The target is 8-oxo-dGTP diphosphatase from Ilyobacter, a type of enzyme that breaks down an oxidized nucleotide before it can enter DNA.

Target sequence: MIEVTAGIIFKNDKILIAKRPYDKKFGGKWELPGGKLEVGESIEECMKRELKEELNISIRGHEYYISSDHEYDTFKVRIHSFLIRDYIGEVLLIEHEDIHWINPEDYQNYDILAADLPFIKKIIRGEYE

The site spans two loops and an adjoining helix, and the starting design, a 67-residue minibinder, meets it with two helices of its own.

Starting sequence: NREERRRELIPILIKHIGKLFDRADEHAEAIRTLPGEEAAEAQRKLDYVLRVIGRAKSMLAAPIAAQ

Co-folded model of the target and the binder:
Amino acid sequence: MIEVTAGIIFKNDKILIAKRPYDKKFGGKWELPGGKLEVGESIEECMKRELKEELNISIRGHEYYISSDHEYDTFKVRIHSFLIRDYIGEVLLIEHEDIHWINPEDYQNYDILAADLPFIKKIIRGEYE
Amino acid sequence: NREERRRELIPILIKHIGKLFDRADEHAEAIRTLPGEEAAEAQRKLDYVLRVIGRAKSMLAAPIAAQ
Repeated sequence: MIEVTAGIIFKNDKILIAKRPYDKKFGGKWELPGGKLEVGESIEECMKRELKEELNISIRGHEYYISSDHEYDTFKVRIHSFLIRDYIGEVLLIEHEDIHWINPEDYQNYDILAADLPFIKKIIRGEYE
Repeated sequence: NREERRRELIPILIKHIGKLFDRADEHAEAIRTLPGEEAAEAQRKLDYVLRVIGRAKSMLAAPIAAQ
């Protein structure tokens, strides 16, 4: 079981999606930004570290959302998601190929990782604070 | 505080560039060890990562260029 974090970053009612680097697994697909837990790290610490490293933002306000398990051919992933409404810093494309702020209802216009779809669909249903 | 945020960004970029070199090495090894089309795909990934390294180096150099 691989544990990862995903940040659902809001700008008003839009959420941030980011395009994966071409050379990585699922390269070119869109995702909620985040990454793998490191040894000794809490999921909150992981979320903050990954978003700083990937996008150059420092999280000021967040809320744990839900977790979701996803099975791939050779491994299983548990994704811990966070609702993020307050951050500082200029969003930079450090690790990602591109970013877009989207209305969650427009998710089908993007080739989004299947593992991230449950979170986006739950947001669309208004199941958050 | 632009200067403080820039100071924080430099080590992030250096760490990322290091990871990019590791990924380039992985693709280079794949080129050496895999057959035909898989090696060609690994070559395309290596070419991509080299371009991304260039972009990261440009981001790292920006404060130096502005001096």

The binder's first helix runs from the target's helical residues K52 and E53, past the loop carrying L92, I94 and E95, to the loop carrying P21, Y22, D23 and K24. Its second helix also meets both loops and reaches target E97. All structures and binding effects described here come from computation, and none has been measured. Each mutant is made from the current lead, the best design so far, and compared with it.

R23Y versus the current lead, which is the starting design, is predicted to be far weaker. Binder R23, on the first helix, forms a salt bridge with target D23 and rests against target K24 despite their like charges. The mutant has no reliable docked structure. Tyrosine cannot supply the positive charge, which probably matters beside the aspartate.

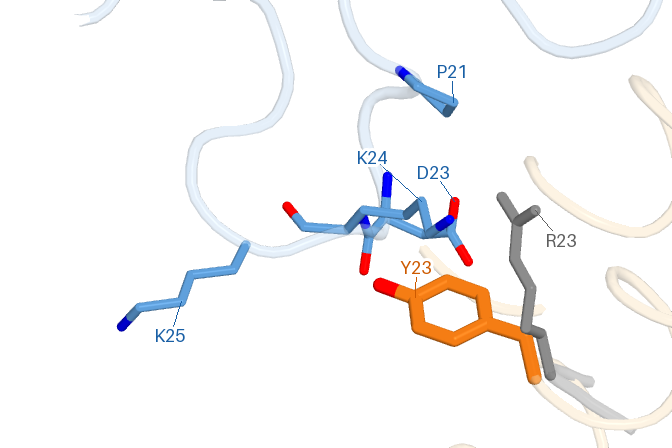
R23Y, overlaid on the earlier pose near target P21, D23, K24 and K25, with the old side chain gray, the new one orange and target residues blue. In every panel, a dashed line is a polar contact in that particular model; the description keeps to bonds found in a majority of the models.

After Y48N, the binder likely binds much more loosely. Y48, on the second helix, lies against target P21, Y22, D23 and E97, and hydrogen-bonds to E97 and the backbone of Y22. With asparagine, the model finds no convincing placement. The small amide presumably has neither the reach nor the broad face to span these residues.

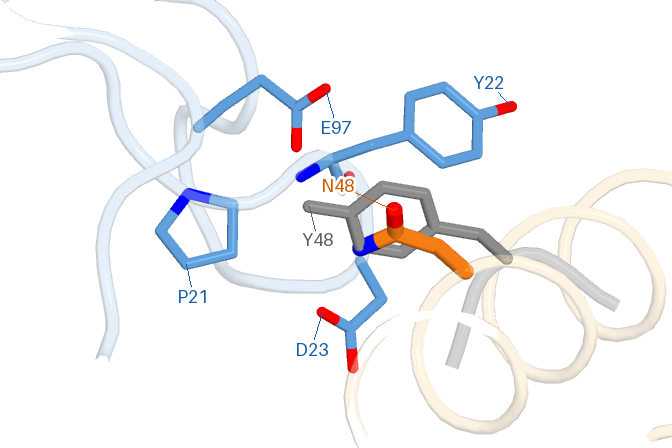
Y48N, overlaid on the earlier pose near target P21, Y22, D23 and E97.

With K15L, the binder is expected to bind far less tightly. K15, on the first helix, pairs with target E53, whereas the leucine mutant cannot be docked with confidence. Removing the salt bridge may contribute, as may placing a hydrophobic group beside a carboxylate.

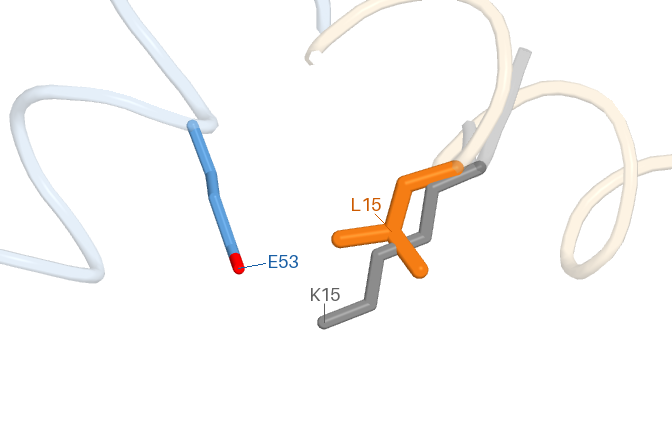
K15L, overlaid on the earlier pose beside target E53.

For R5K, the prediction is a neutral change. Neither side chain holds a steady contact with the target from this position early in the first helix, and the charge is conserved. The starting design remains the current lead.

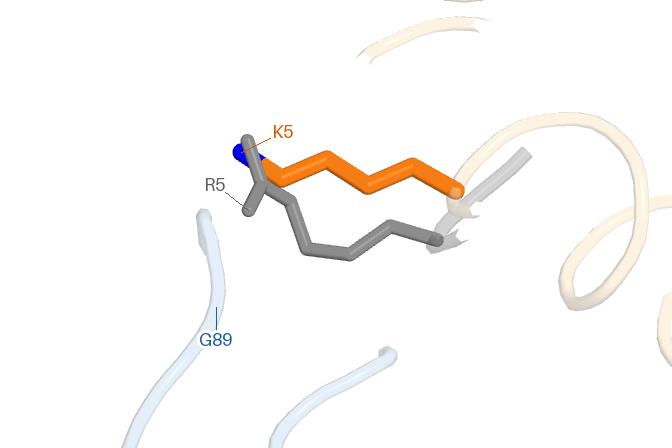
R5K near target G89.

In silico, the affinity of the mutant combining E8D and I12V declines relative to the current lead. Both edits shorten side chains on the first helix. E8 forms a salt bridge with target K52, which aspartate only grazes. Valine keeps the packing of I12 against target K52 and E53 and adds I94. The lost salt bridge is the likelier cause, although the edits are not tested separately.

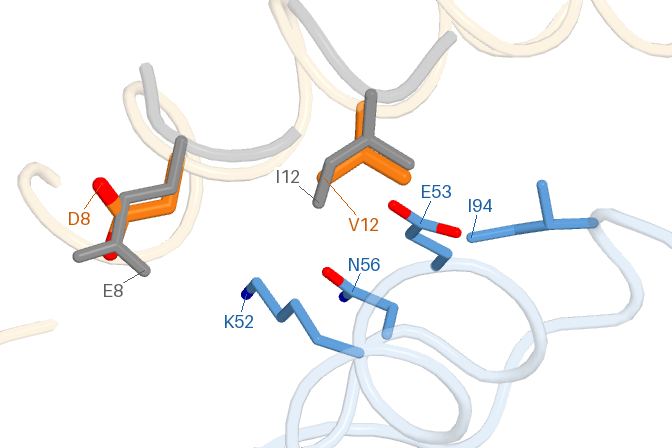
E8D and I12V with target K52, E53, N56 and I94.

I12K with M59I, set against the current lead, is computed to be far weaker. I12 provides a nonpolar surface against target K52 and E53, while M59, on the second helix, rests on target I94. No trustworthy complex emerges for the mutant. Lysine may be poorly tolerated so close to target K52, or branched isoleucine may fit badly where flexible methionine sits.

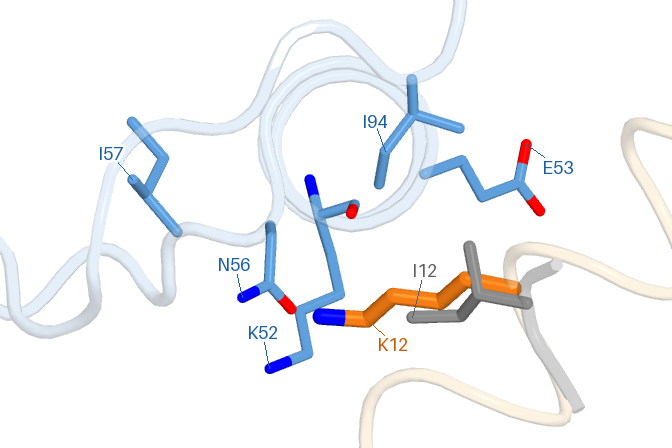
I12K, overlaid on the earlier pose near target K52, E53, N56, I57 and I94.

After V52M, the binder likely binds much more tightly. Neither valine nor methionine at this second-helix position touches the target steadily. The visible change is one turn away, where binder R55 gives up its salt bridge with target E97 and hydrogen-bonds to the backbone of L93 and H96. The longer side chain may reposition the helix or R55, though its own contacts do not explain the gain. This mutant becomes the current lead.

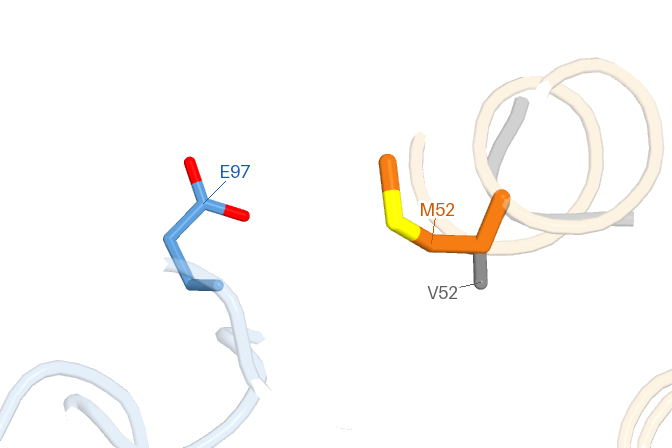
V52M near target E97.

With L13F and R55H together, the binder is expected to bind far less tightly. L13, on the first helix, only brushes target I94, while R55 packs against target L93 and makes the backbone bonds just described. The mutant's position on the target is uncertain. Histidine probably cannot reproduce arginine's reach, but crowding by phenylalanine could also contribute.

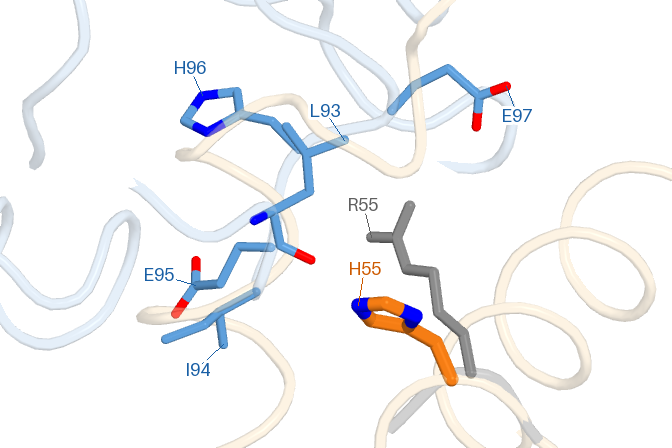
R55H, overlaid on the earlier pose near target L93, I94, E95, H96 and E97.

For R44H with R55V, the prediction is a large setback. R44, on the second helix, makes only glancing contact with target Y22, and valine at 55 has no side-chain donor for the target's backbone. Again no dependable complex forms. Replacement of R55 is common to this mutant and the previous one, which implicates the arginine without isolating it.

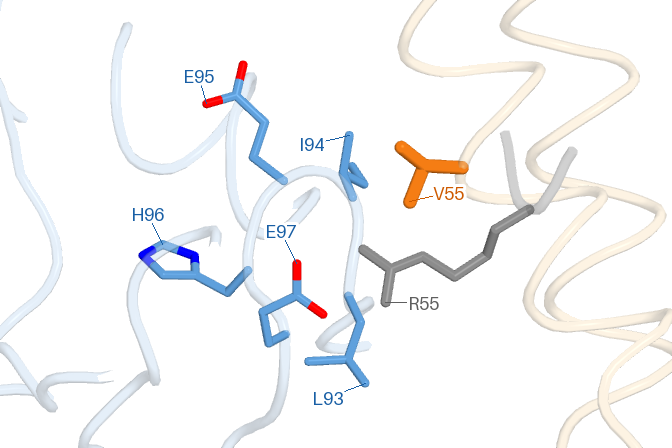
R55V with target L93, I94, E95, H96 and E97.

In silico, the affinity of the mutant carrying H27F and M52A falls far below that of the current lead. H27, on the first helix, both touches and hydrogen-bonds to target D23, whereas phenylalanine only touches it. Alanine at 52, like methionine, has no steady target contact. Nearby, binder R23 leaves target K24 for a backbone bond with D23, and binder E41 loses its bond to target Y22. Losing histidine's polar group and removing the favorable methionine are both plausible causes.

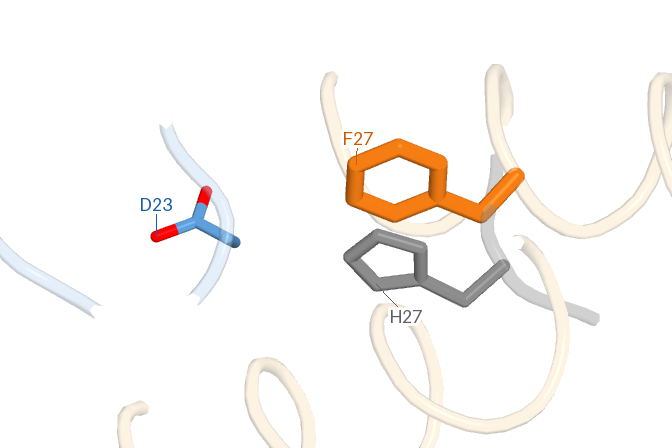
H27F beside target D23.

E41D versus the current lead is predicted to be equivalent. The shorter acid loses the hydrogen bond that E41, on the second helix, makes to target Y22, and binder K45 also slips off that tyrosine. These contacts appear to contribute little, and the edit is not kept.

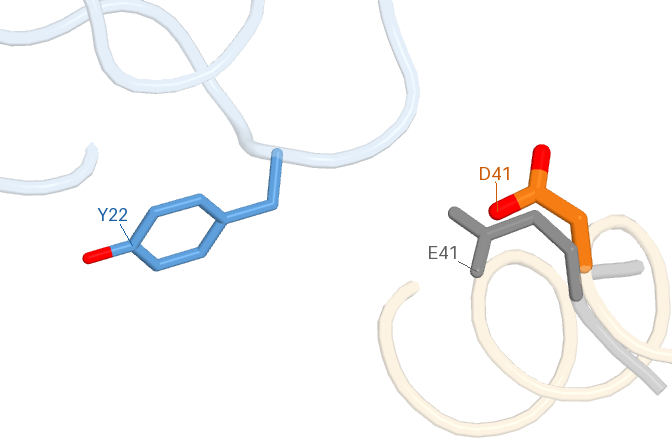
E41D beside target Y22.

After R23H, the binder likely binds much more loosely. In place of arginine's salt bridge to target D23 and its packing on K24, there is no well-defined complex. Histidine is shorter and mostly uncharged at neutral pH. Taken with R23Y, this suggests that a polar ring cannot substitute for a long, positive side chain here.

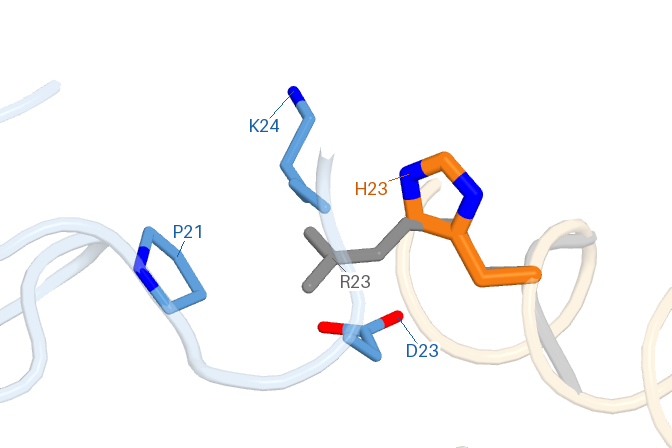
R23H, overlaid on the earlier pose near target P21, D23 and K24.

With R51Y, the binder is expected to bind about as tightly. Neither residue at this second-helix position engages the target steadily. Binder L9 gains contact with target N56 while binder K19 loses its salt bridge to target E95, so these shifts are either minor or offsetting. The current lead is unchanged.

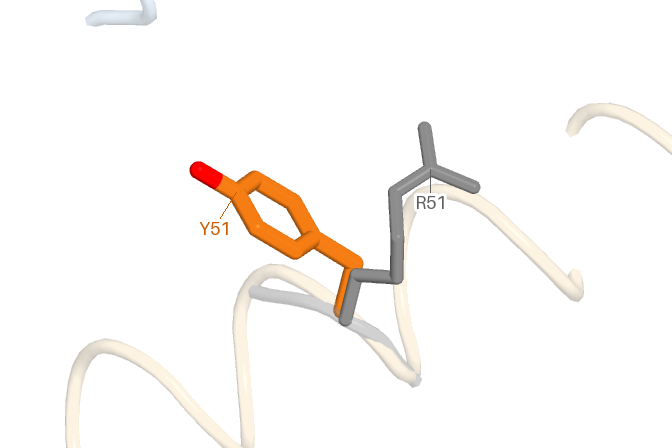
R51Y, with no target residue close enough to draw.

For H16I, the prediction is a large setback. H16, on the first helix, packs against target I94 and E95 and hydrogen-bonds to the backbone of I94. The mutant docks differently, with isoleucine against target I2, V4 and V77. Histidine's bond probably helps fix the binder's position, and the new hydrophobic contacts do not appear to compensate.

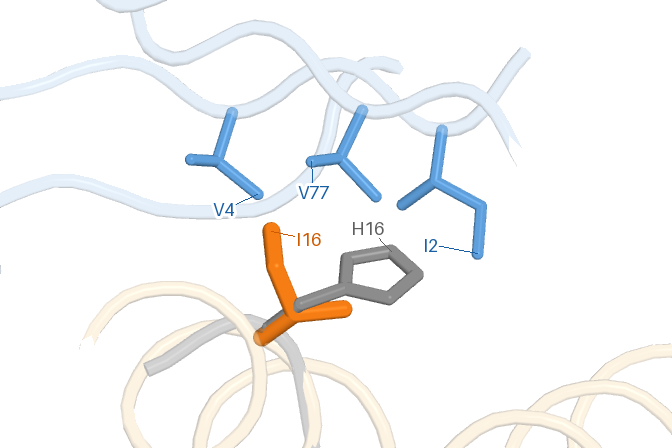
H16I near target I2, V4 and V77, with the old binder overlaid on the new pose.

In silico, the affinity of the mutant combining D22G and M59Q improves over the current lead. Binder position 22, on the first helix, has no steady target contact before or after. In the current lead M59 merely skims target L93, but glutamine packs against L92 and hydrogen-bonds to the L93 backbone. Its amide seems well suited to this loop, although D22G may share the credit.

Elsewhere, binder L9 and R44 settle against target N56 and Y22, respectively, and binder I12 leaves target I94. Binder K15 loses its salt bridge to target E53, which suggests that this bridge alone does not explain the K15L result. Both edits are carried forward into the new current lead.

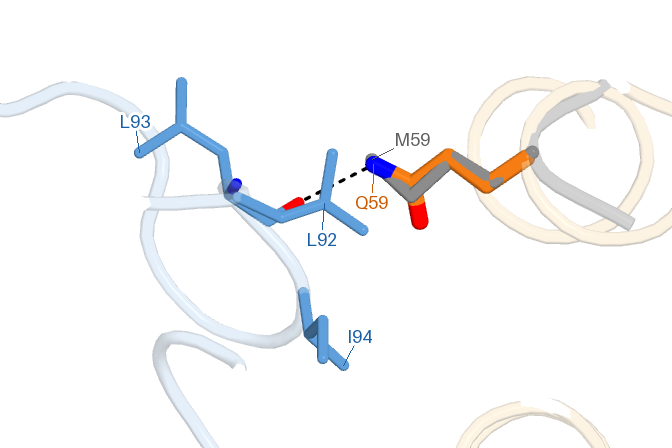
M59Q with target L92, L93 and I94.

P11A versus the current lead is computed to be equivalent. Alanine generally suits a helix better than proline, but neither contacts the target steadily from this first-helix position. Neighboring I12 regains target I94 without a clear benefit, and the edit is set aside.

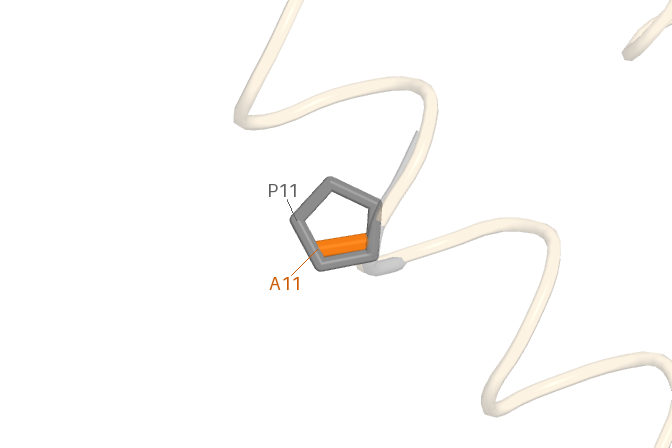
P11A, with no target residue close enough to draw.

After R5M and I14R, both on the first helix, the binder likely binds as before. Methionine packs against target I88 and G89, which R5 hardly reaches, while position 14 has no steady contact with either side chain. Extra packing at the edge brings no evident net gain, and neither edit is kept.

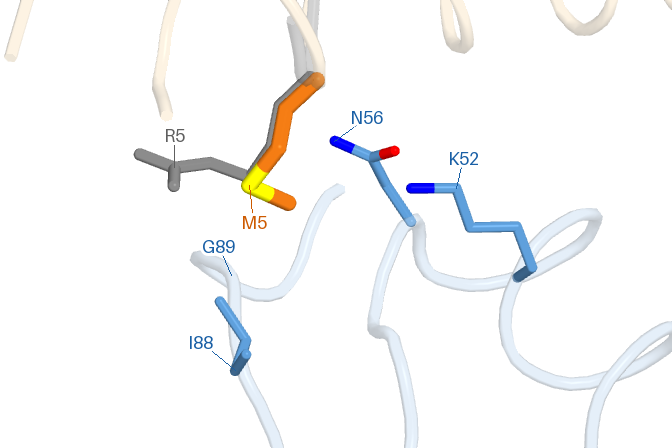
R5M with target K52, N56, I88 and G89.

The best design overall carries D22G, V52M and M59Q. Its interface is modelled with confidence, and it is predicted to bind far better than the starting design.

Final sequence: NREERRRELIPILIKHIGKLFGRADEHAEAIRTLPGEEAAEAQRKLDYVLRMIGRAKSQLAAPIAAQ

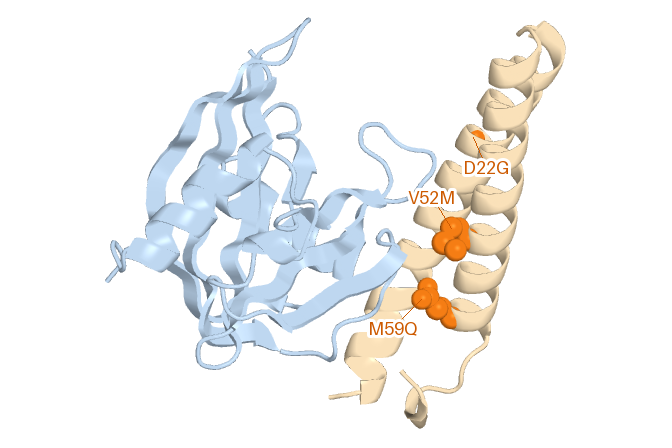
The whole final complex, with the target pale blue, the binder pale orange and the side chains that differ from the start as orange spheres.

For this target, the predictions favor a binder that holds both loops with well-placed polar groups. At the loop around target D23, they favor a long, positive side chain at binder position 23, a large aromatic one at 48 and probably a hydrogen-bonding histidine at 27. At the loop from target L92 to H96, they favor side chains that bond to the backbone: histidine at 16 and, on evidence from paired edits, arginine at 55 and glutamine at 59. Methionine at binder position 52 appears to help indirectly. Against the target's helix, the favored designs keep glutamate at 8, isoleucine at 12 and lysine at 15.

The predictions argue against rings at 23, a small amide at 48, shorter residues at 55, and hydrophobic replacements such as leucine at 15 or isoleucine at 16. Binder positions 5, 11, 14, 41 and 51 tolerate the substitutions tried but show no predicted gain from them.